The target is a DUF2441 domain-containing protein from Burkholderiaceae.

Target sequence: MSRLFFVARSRHAPGDTLGAGHFGAGFKRYRYDAQTMGGAQAAWRLASELLVENVRRARFPSLPSRFECSFAFNDEDHALAEMADGTFLHEVRLVNPGASTHVAGFNLMSSYRRFAVDQDFIEMTEAIADAYWSGRDIIVPEVLSLSPLEVVSCLS

Starting minibinder: DFLKIKREFKTVLYNSDNFEEFVEGFKKRLGEFLSEEEKDEFIEMLEERGLDESIFESEFTFSVFSEFLKKKDPDFDPNVFPFRD

Modelled complex:
């Protein structure tokens, strides 16, 4: 079984549990914000994620939703590539080691792919989602599971 | 090295509360990798795209920078070096 890696803005101790759905929880708490331009950016990110989820529900319903799952890298170098100053690299494992997983292209969810100028947003996002849920076009893999993650160690 | 550039760019975005702080940090931290002319060119590219004062958290800022790098260096591949939040 491949080792799993997670980058966070907080240092976590061995044995800490990182709840599934942490990424999705941020979007679930989205509130309308008429007073800042940051609200408009959040709306585009939410729209993209909702379209990706709609494709999953329609065509890949057995796969873990991005709103409900944990994410990890299965390659330390790919996780290292996501670090910034003030972030921490962790080795993690699934709390439920027998839980099913989906491996998808982390590269497909890049800003370059999702928010390209001069492309039809819906058509582009649905094509990206189809590749993502079908496991095609993987260059940088990420692992999705409904299992929570347990911190093995902080490597940085 | 695209990984070092990515790390510095993400660090600037994470540490910026507004566009002015982003521009200042970008010019400072990316100076090892980009000329003053190249940095000015990127900022012009952002402005042409109408990006607002909250861009340090914007997926569009990542997208524009990926596009900028692709235009400047034929070896840059945004699928191999994805920029995302």
């Amino acid at each position: 079984m491949s080792r799993l890696f997670f980058v966070a803005r907080s240092r976590h101790a061995p044995g800490d549990t990182l709840g599934a759905g942490h990424f999705g929880a941020g979007f679930k708490r989205y509130r309308y914000d008429a007073q800042t331009m940051g609200g408009a950016q959040a709306a585009w990110r939410l729209a993209s994620e909702l379209l990706v989820e709609n494709v999953r529900r329609a065509r890949f319903p057995s796969l873990p939703s991005r709103f409900e799952c944990s994410f990890a890298f299965n390659d330390e170098d790919h996780a290292l590539a996501e670090m910034a100053d003030g972030t921490f690299l962790h080795e993690v494992r699934l709390v439920n080691p027998g839980a099913s997983t989906h491996v998808a292209g982390f590269n497909l969810m890049s800003s370059y792919r999702r928010f390209a100028v001069d492309q039809d947003f819906i058509e582009m996002t649905e094509a990206i989602a189809d590749a993502y849920w079908s496991g095609r076009d993987i260059i940088v893999p990420e692992v999705l599971s409904l299992s929570p993650l347990e911190v093995v160690s902080c490597l940085s | 090295d695209f990984l070092k550039i990515k790390r510095e760019f993400k660090t600037v975005l994470y540490n910026s509360d507004n566009f002015e702080e982003f521009v200042e940090g970008f010019k400072k931290r990316l100076g090892e990798f980009l000329s003053e002319e190249e940095k000015d060119e990127f900022i012009e590219m952002l402005e042409e795209r109408g990006l607002d004062e909250s861009i340090f958290e914007s997926e569009f800022t990542f997208s524009v920078f990926s596009e900028f790098l692709k235009k400047k260096d034929p070896d840059f591949d945004p699928n191999v070096f994805p920029f995302r939040d």

Every structure and outcome here comes from computational prediction, not from an experiment.

## Round 1: E59L

In the binder's fourth helix, E59 lies against the target's R45 and F115 and hydrogen-bonds to S111. E59L is predicted to be neutral, so the starting design remains the incumbent. Leucine loses the hydrogen bonds but rests against the target's Q41, R45 and F115, perhaps an even trade.

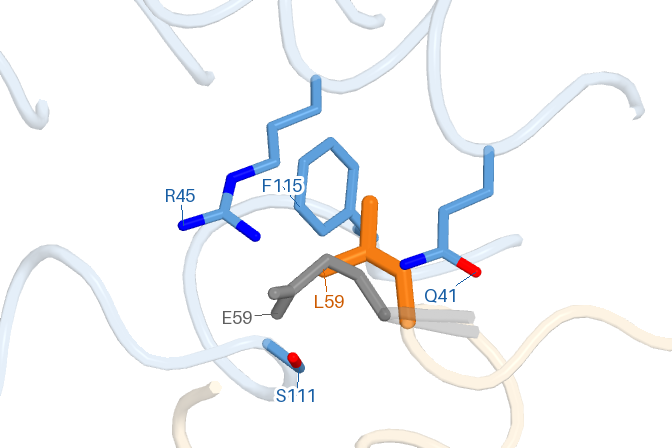
E59L beside target Q41, R45, S111 and F115, with the old side chain gray, the new one orange and target residues blue. Throughout, dashed lines are the polar contacts of just the one model drawn; the description keeps to bonds found in a majority of the models.

## Round 2: E59F

E59F puts an aromatic ring at the same site. Computed binding holds level. The ring reaches the target's R45, S110, S111, R114 and F115, and the backbone bond to S111 survives, so the site seems to have room for bulk without rewarding it.

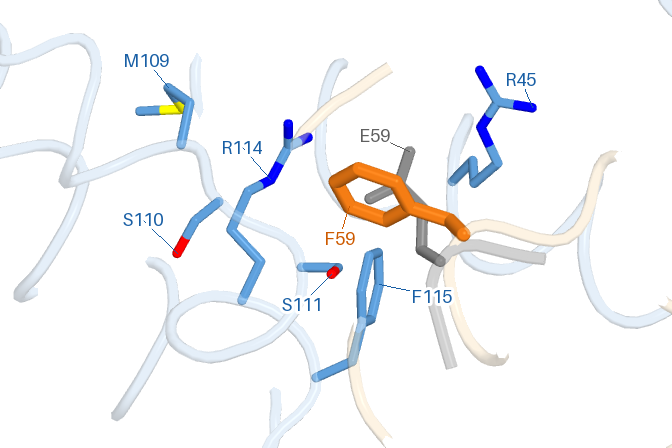
E59F with target R45, S110, S111, R114 and F115.

## Round 3: Y14Q and P82F

The binder's Y14, in the first helix, rests on target R9, A84 and T87, while P82, in its tail loop, meets F106, N107 and V140. With Y14Q and P82F together, computed binding goes down. No reliable pose emerges, and the loss could stem from either substitution.

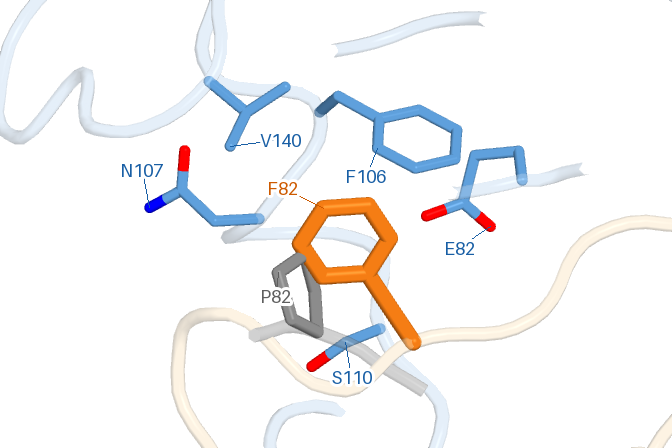
P82F near target E82, F106, N107, S110 and V140.

## Round 4: F83K

F83K alters a tail residue whose backbone hydrogen-bonds to that of target S111. It is predicted to be strongly deleterious, and the binder cannot be placed with confidence. Lysine could make the same backbone bond, so the contacts do not explain this; the ring may help shape the tail.

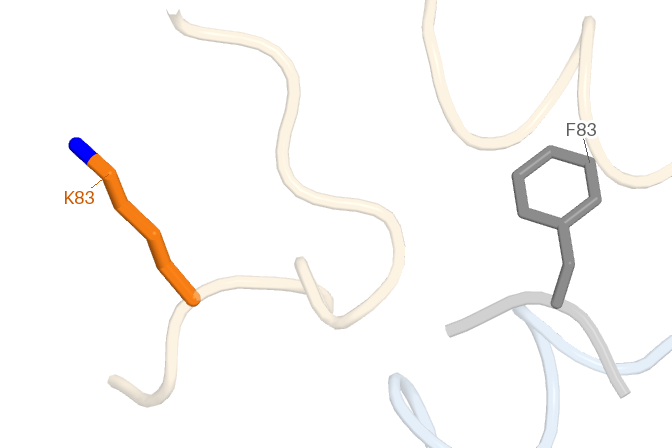
F83K overlaid on the incumbent's pose, with no target residue near enough to draw.

## Round 5: V80L

The binder's V80, also in the tail, only grazes target I139 and V140. The predicted effect of V80L is neutral. Leucine still just brushes I139, suggesting a peripheral position.

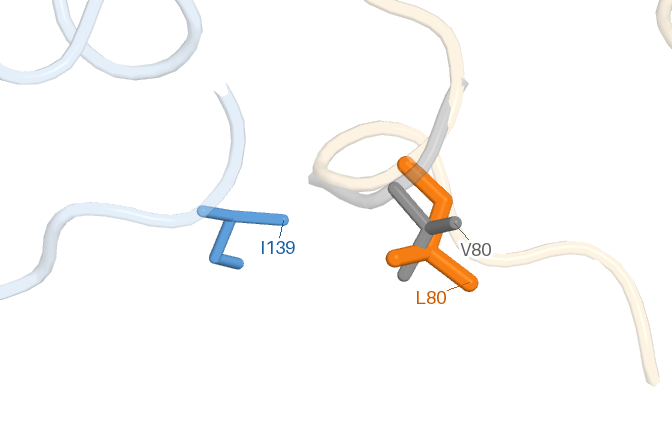
V80L beside target I139.

## Round 6: Y14E

Y14E replaces the binder's ring on target R9, A84 and T87 with an acid. Computed binding falls sharply, leaving no dependable pose. Although glutamate might have paired with R9, the patch probably needs tyrosine's broad surface, a reading consistent with round 3.

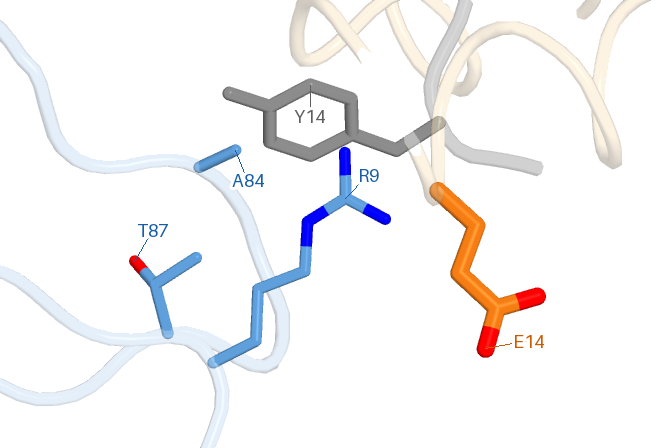
Y14E overlaid on the incumbent's pose, with target R9, A84 and T87.

## Round 7: E59M

E59M swaps the binder's glutamate by target R45, S111 and F115 for a flexible, nonpolar chain. This is predicted to be neutral. Methionine touches the target's Q41, W44, R45 and F115 and keeps the backbone bond to S111. Apparently a sizeable side chain can serve here without a charge.

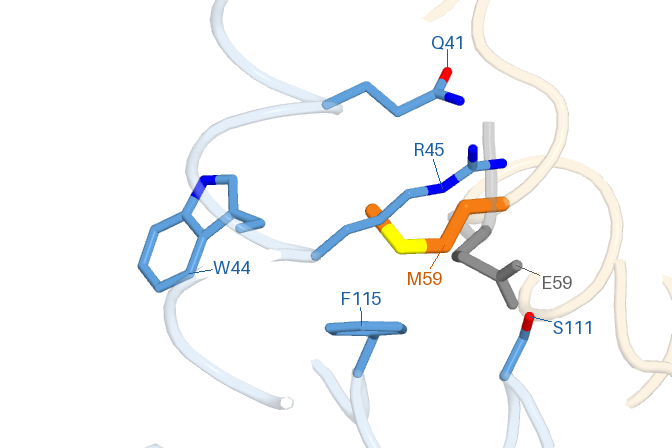
E59M among target Q41, W44, R45, S111 and F115.

## Round 8: F60Y and R84D

The binder's F60, in the fourth helix, sits against target Q41, W44 and F115. Its tail residue R84 lies along F106, M109 and S110 and forms a salt bridge with E142, despite the like charge of R66 nearby. Combining F60Y and R84D is predicted to be deleterious.

Tyrosine leaves the original patch for target V117, while aspartate gives up M109 and E142 and pairs with R114. Either the displaced ring or the reversed charge could be responsible.

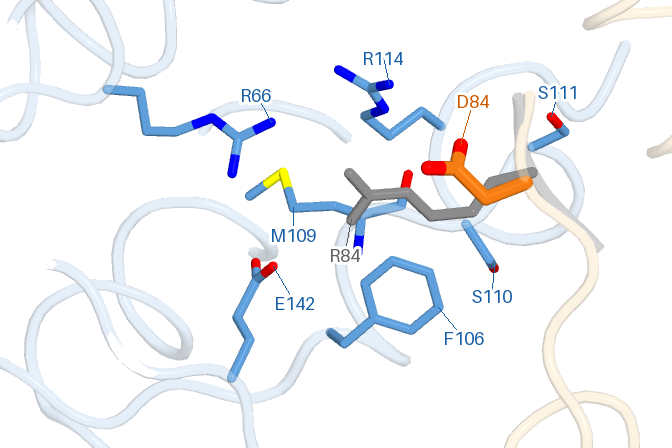
R84D with target R66, F106, S110, R114 and E142.

## Round 9: F60M and D85Q

F60M removes the ring on target Q41, W44 and F115, and D85Q neutralizes the side chain of the binder's last residue, which pairs with target R45. Computed binding is about unchanged. Methionine retains only F115, and glutamine hydrogen-bonds to R45, so the terminal salt bridge appears dispensable.

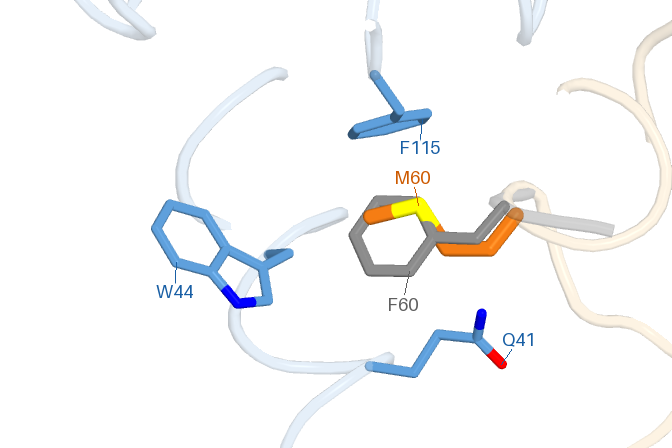
F60M beside target Q41, W44 and F115.

## Round 10: K10G

From the binder's first helix, K10 holds target E82 through a salt bridge and a hydrogen bond to its backbone. K10G is predicted to be neutral. Glycine makes no lasting contact, and the binder's R7 and T11 lose bonds to target D85. New links elsewhere, including binder K6 to target A81 and binder R49 to target D118, may compensate.

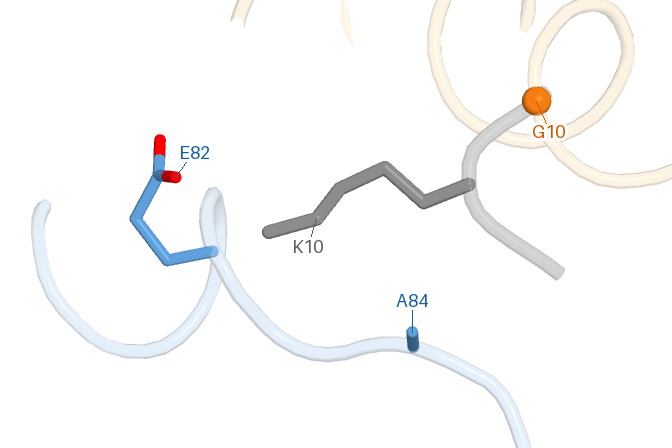
K10G near target E82 and A84.

## Round 11: S58D

S58D adds a charge in the binder's fourth helix, where serine has no stable contact with the target. Computed binding barely moves. Aspartate finds no partner either, which probably explains the indifference.

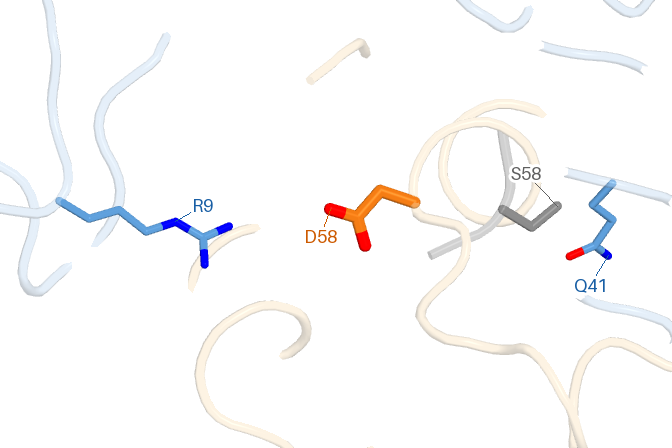
S58D with target R9 and Q41.

## Round 12: K6E and P82E

In the first helix, binder K6 forms a salt bridge with target E82; in the tail, P82 rests on target F106, N107 and V140. Making both K6E and P82E sends computed binding steeply down, with no trustworthy pose. Repulsion from the target's E82 and a charge forced against a partly nonpolar patch are both plausible causes, and the round cannot separate them.

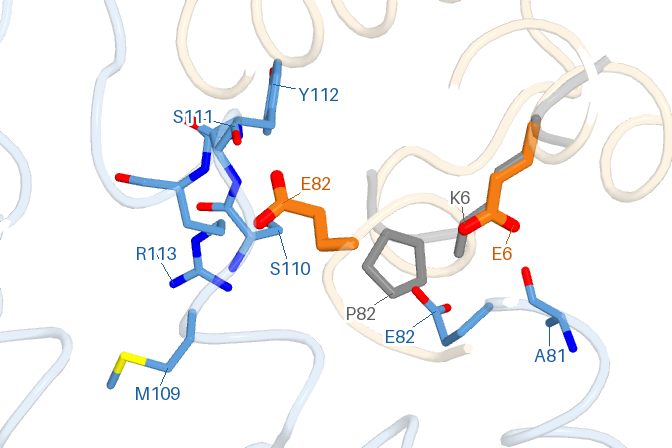
K6E and P82E overlaid on the incumbent's pose, with target A81, E82 and M109 through R113.

## Round 13: K70M and N79D

K70, in the binder's fourth helix, scarcely reaches target Y112, while N79 in the tail hydrogen-bonds to R113 and touches I139. The pair K70M and N79D is predicted to be beneficial, and this design becomes the incumbent.

Methionine settles against the Y112 ring, and aspartate turns the R113 hydrogen bond into a salt bridge while keeping I139. Each suits its partner chemically, but neither can be credited alone.

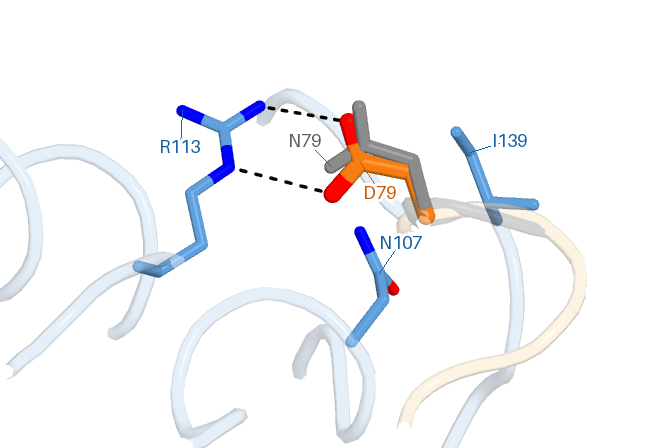
N79D with target N107, R113 and I139.

## Round 14: R7F

The binder's R7, in the first helix, leans on target A84 and forms a salt bridge with D85. With R7F, computed binding goes up, and the substitution joins the incumbent. Phenylalanine covers the target's M83, A84 and D85, and binder Y14 gains a backbone hydrogen bond to target R9. Broader nonpolar packing probably outweighs an ion pair that must compete with water.

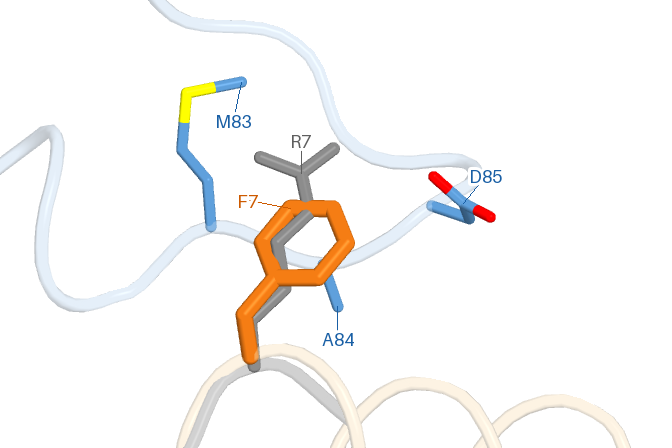
R7F against target M83, A84 and D85.

## Round 15: E59N and R84A

In the incumbent, E59 contacts target R45, S111 and F115 and now also pairs with R114. Binder R84 lies along target F106, M109 and S110, bonding to the F106 backbone and to E142. Shortening both, through E59N and R84A, is predicted to be highly deleterious.

The new side chains hardly reach the target, and binder F83 loses its backbone bonds to target S111. Earlier tolerance at position 59 casts suspicion on R84A, but those replacements were larger and more hydrophobic than asparagine, so both may contribute.

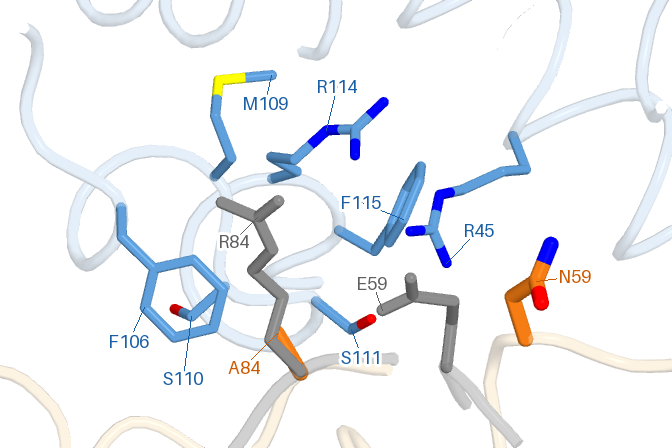
E59N and R84A with target R45, F106, S110, S111, R114 and F115.

## Round 16: F60M

F60M, this time alone, replaces the binder's ring on target Q41, W44 and F115. The predicted effect is neutral, and phenylalanine stays. Methionine keeps all three contacts, suggesting that the patch needs hydrophobic bulk more than aromaticity.

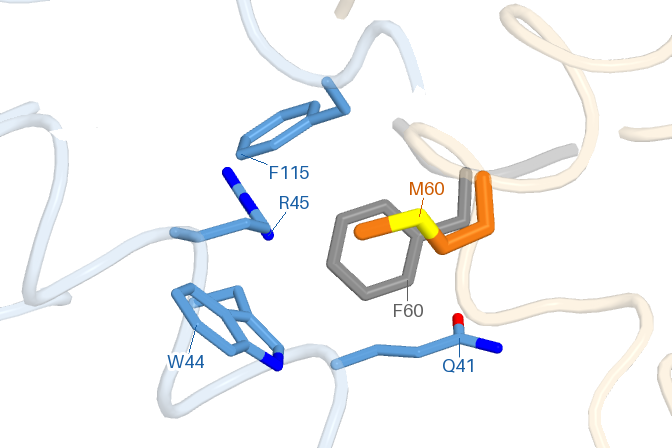
F60M among target Q41, W44, R45 and F115.

## Round 17: P82T

P82T puts a small polar residue in place of the binder's proline on target F106, N107 and V140. Computed binding goes up, making this the incumbent. Threonine keeps F106 and N107, exchanges V140 for S110 and S111, and hydrogen-bonds to the target's E82. It likely fits because it stays compact while offering a hydrogen-bond donor that proline lacks.

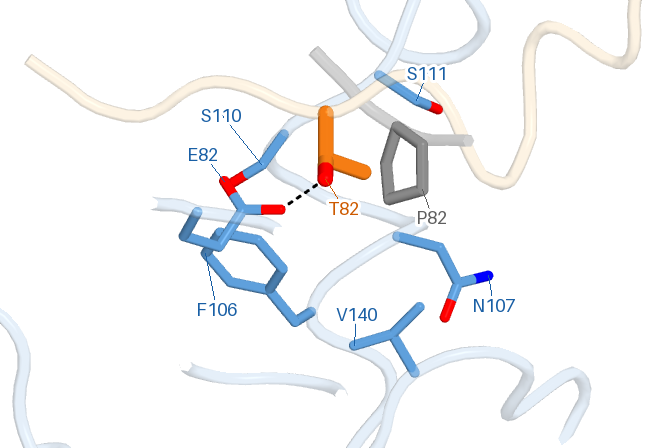
P82T with target E82, F106, N107, S110, S111 and V140.

## The resulting design

The best design carries R7F, K70M, N79D and P82T. Its computed binding is far above that of the start, and its interface is predicted with confidence.

Final sequence: DFLKIKFEFKTVLYNSDNFEEFVEGFKKRLGEFLSEEEKDEFIEMLEERGLDESIFESEFTFSVFSEFLMKKDPDFDPDVFTFRD

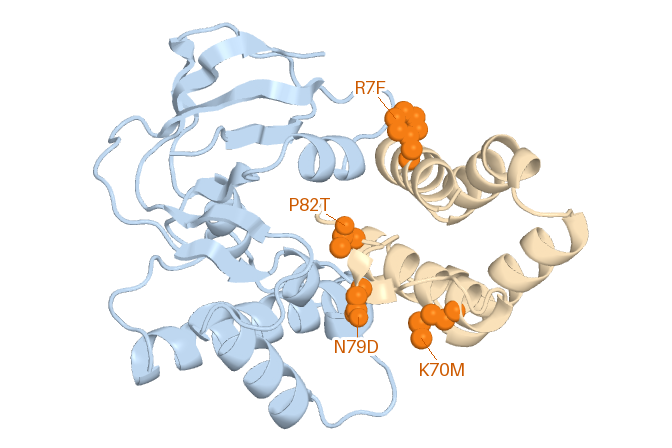
The final complex, with the target pale blue, the binder pale orange and the substituted side chains as orange spheres.

## What the predictions favor

Along the target's A81 to T87 stretch, the predictions favor aromatic residues in the binder's first helix: phenylalanine at 7 and tyrosine at 14. Lysine at 6 complements target E82, whereas lysine at 10 is expendable.

In the fourth helix, they favor phenylalanine or methionine at 60, against target W44 and F115. Position 59 accepts glutamate or a sizeable hydrophobic residue. Methionine at 70, on target Y112, is favored together with aspartate at 79, although the latter's salt bridge to R113 is absent from the final model.

In the tail, they favor compact threonine at 82, phenylalanine at 83, and arginine at 84, which spans target F106 and reaches E142.

The clearest substitutions to avoid are Y14E and F83K. Bulk or negative charge at 82, a short side chain at 84, and Y14Q, K6E, E59N and F60Y also warrant caution, though each lowers computed binding only as part of a pair whose members were not tested alone.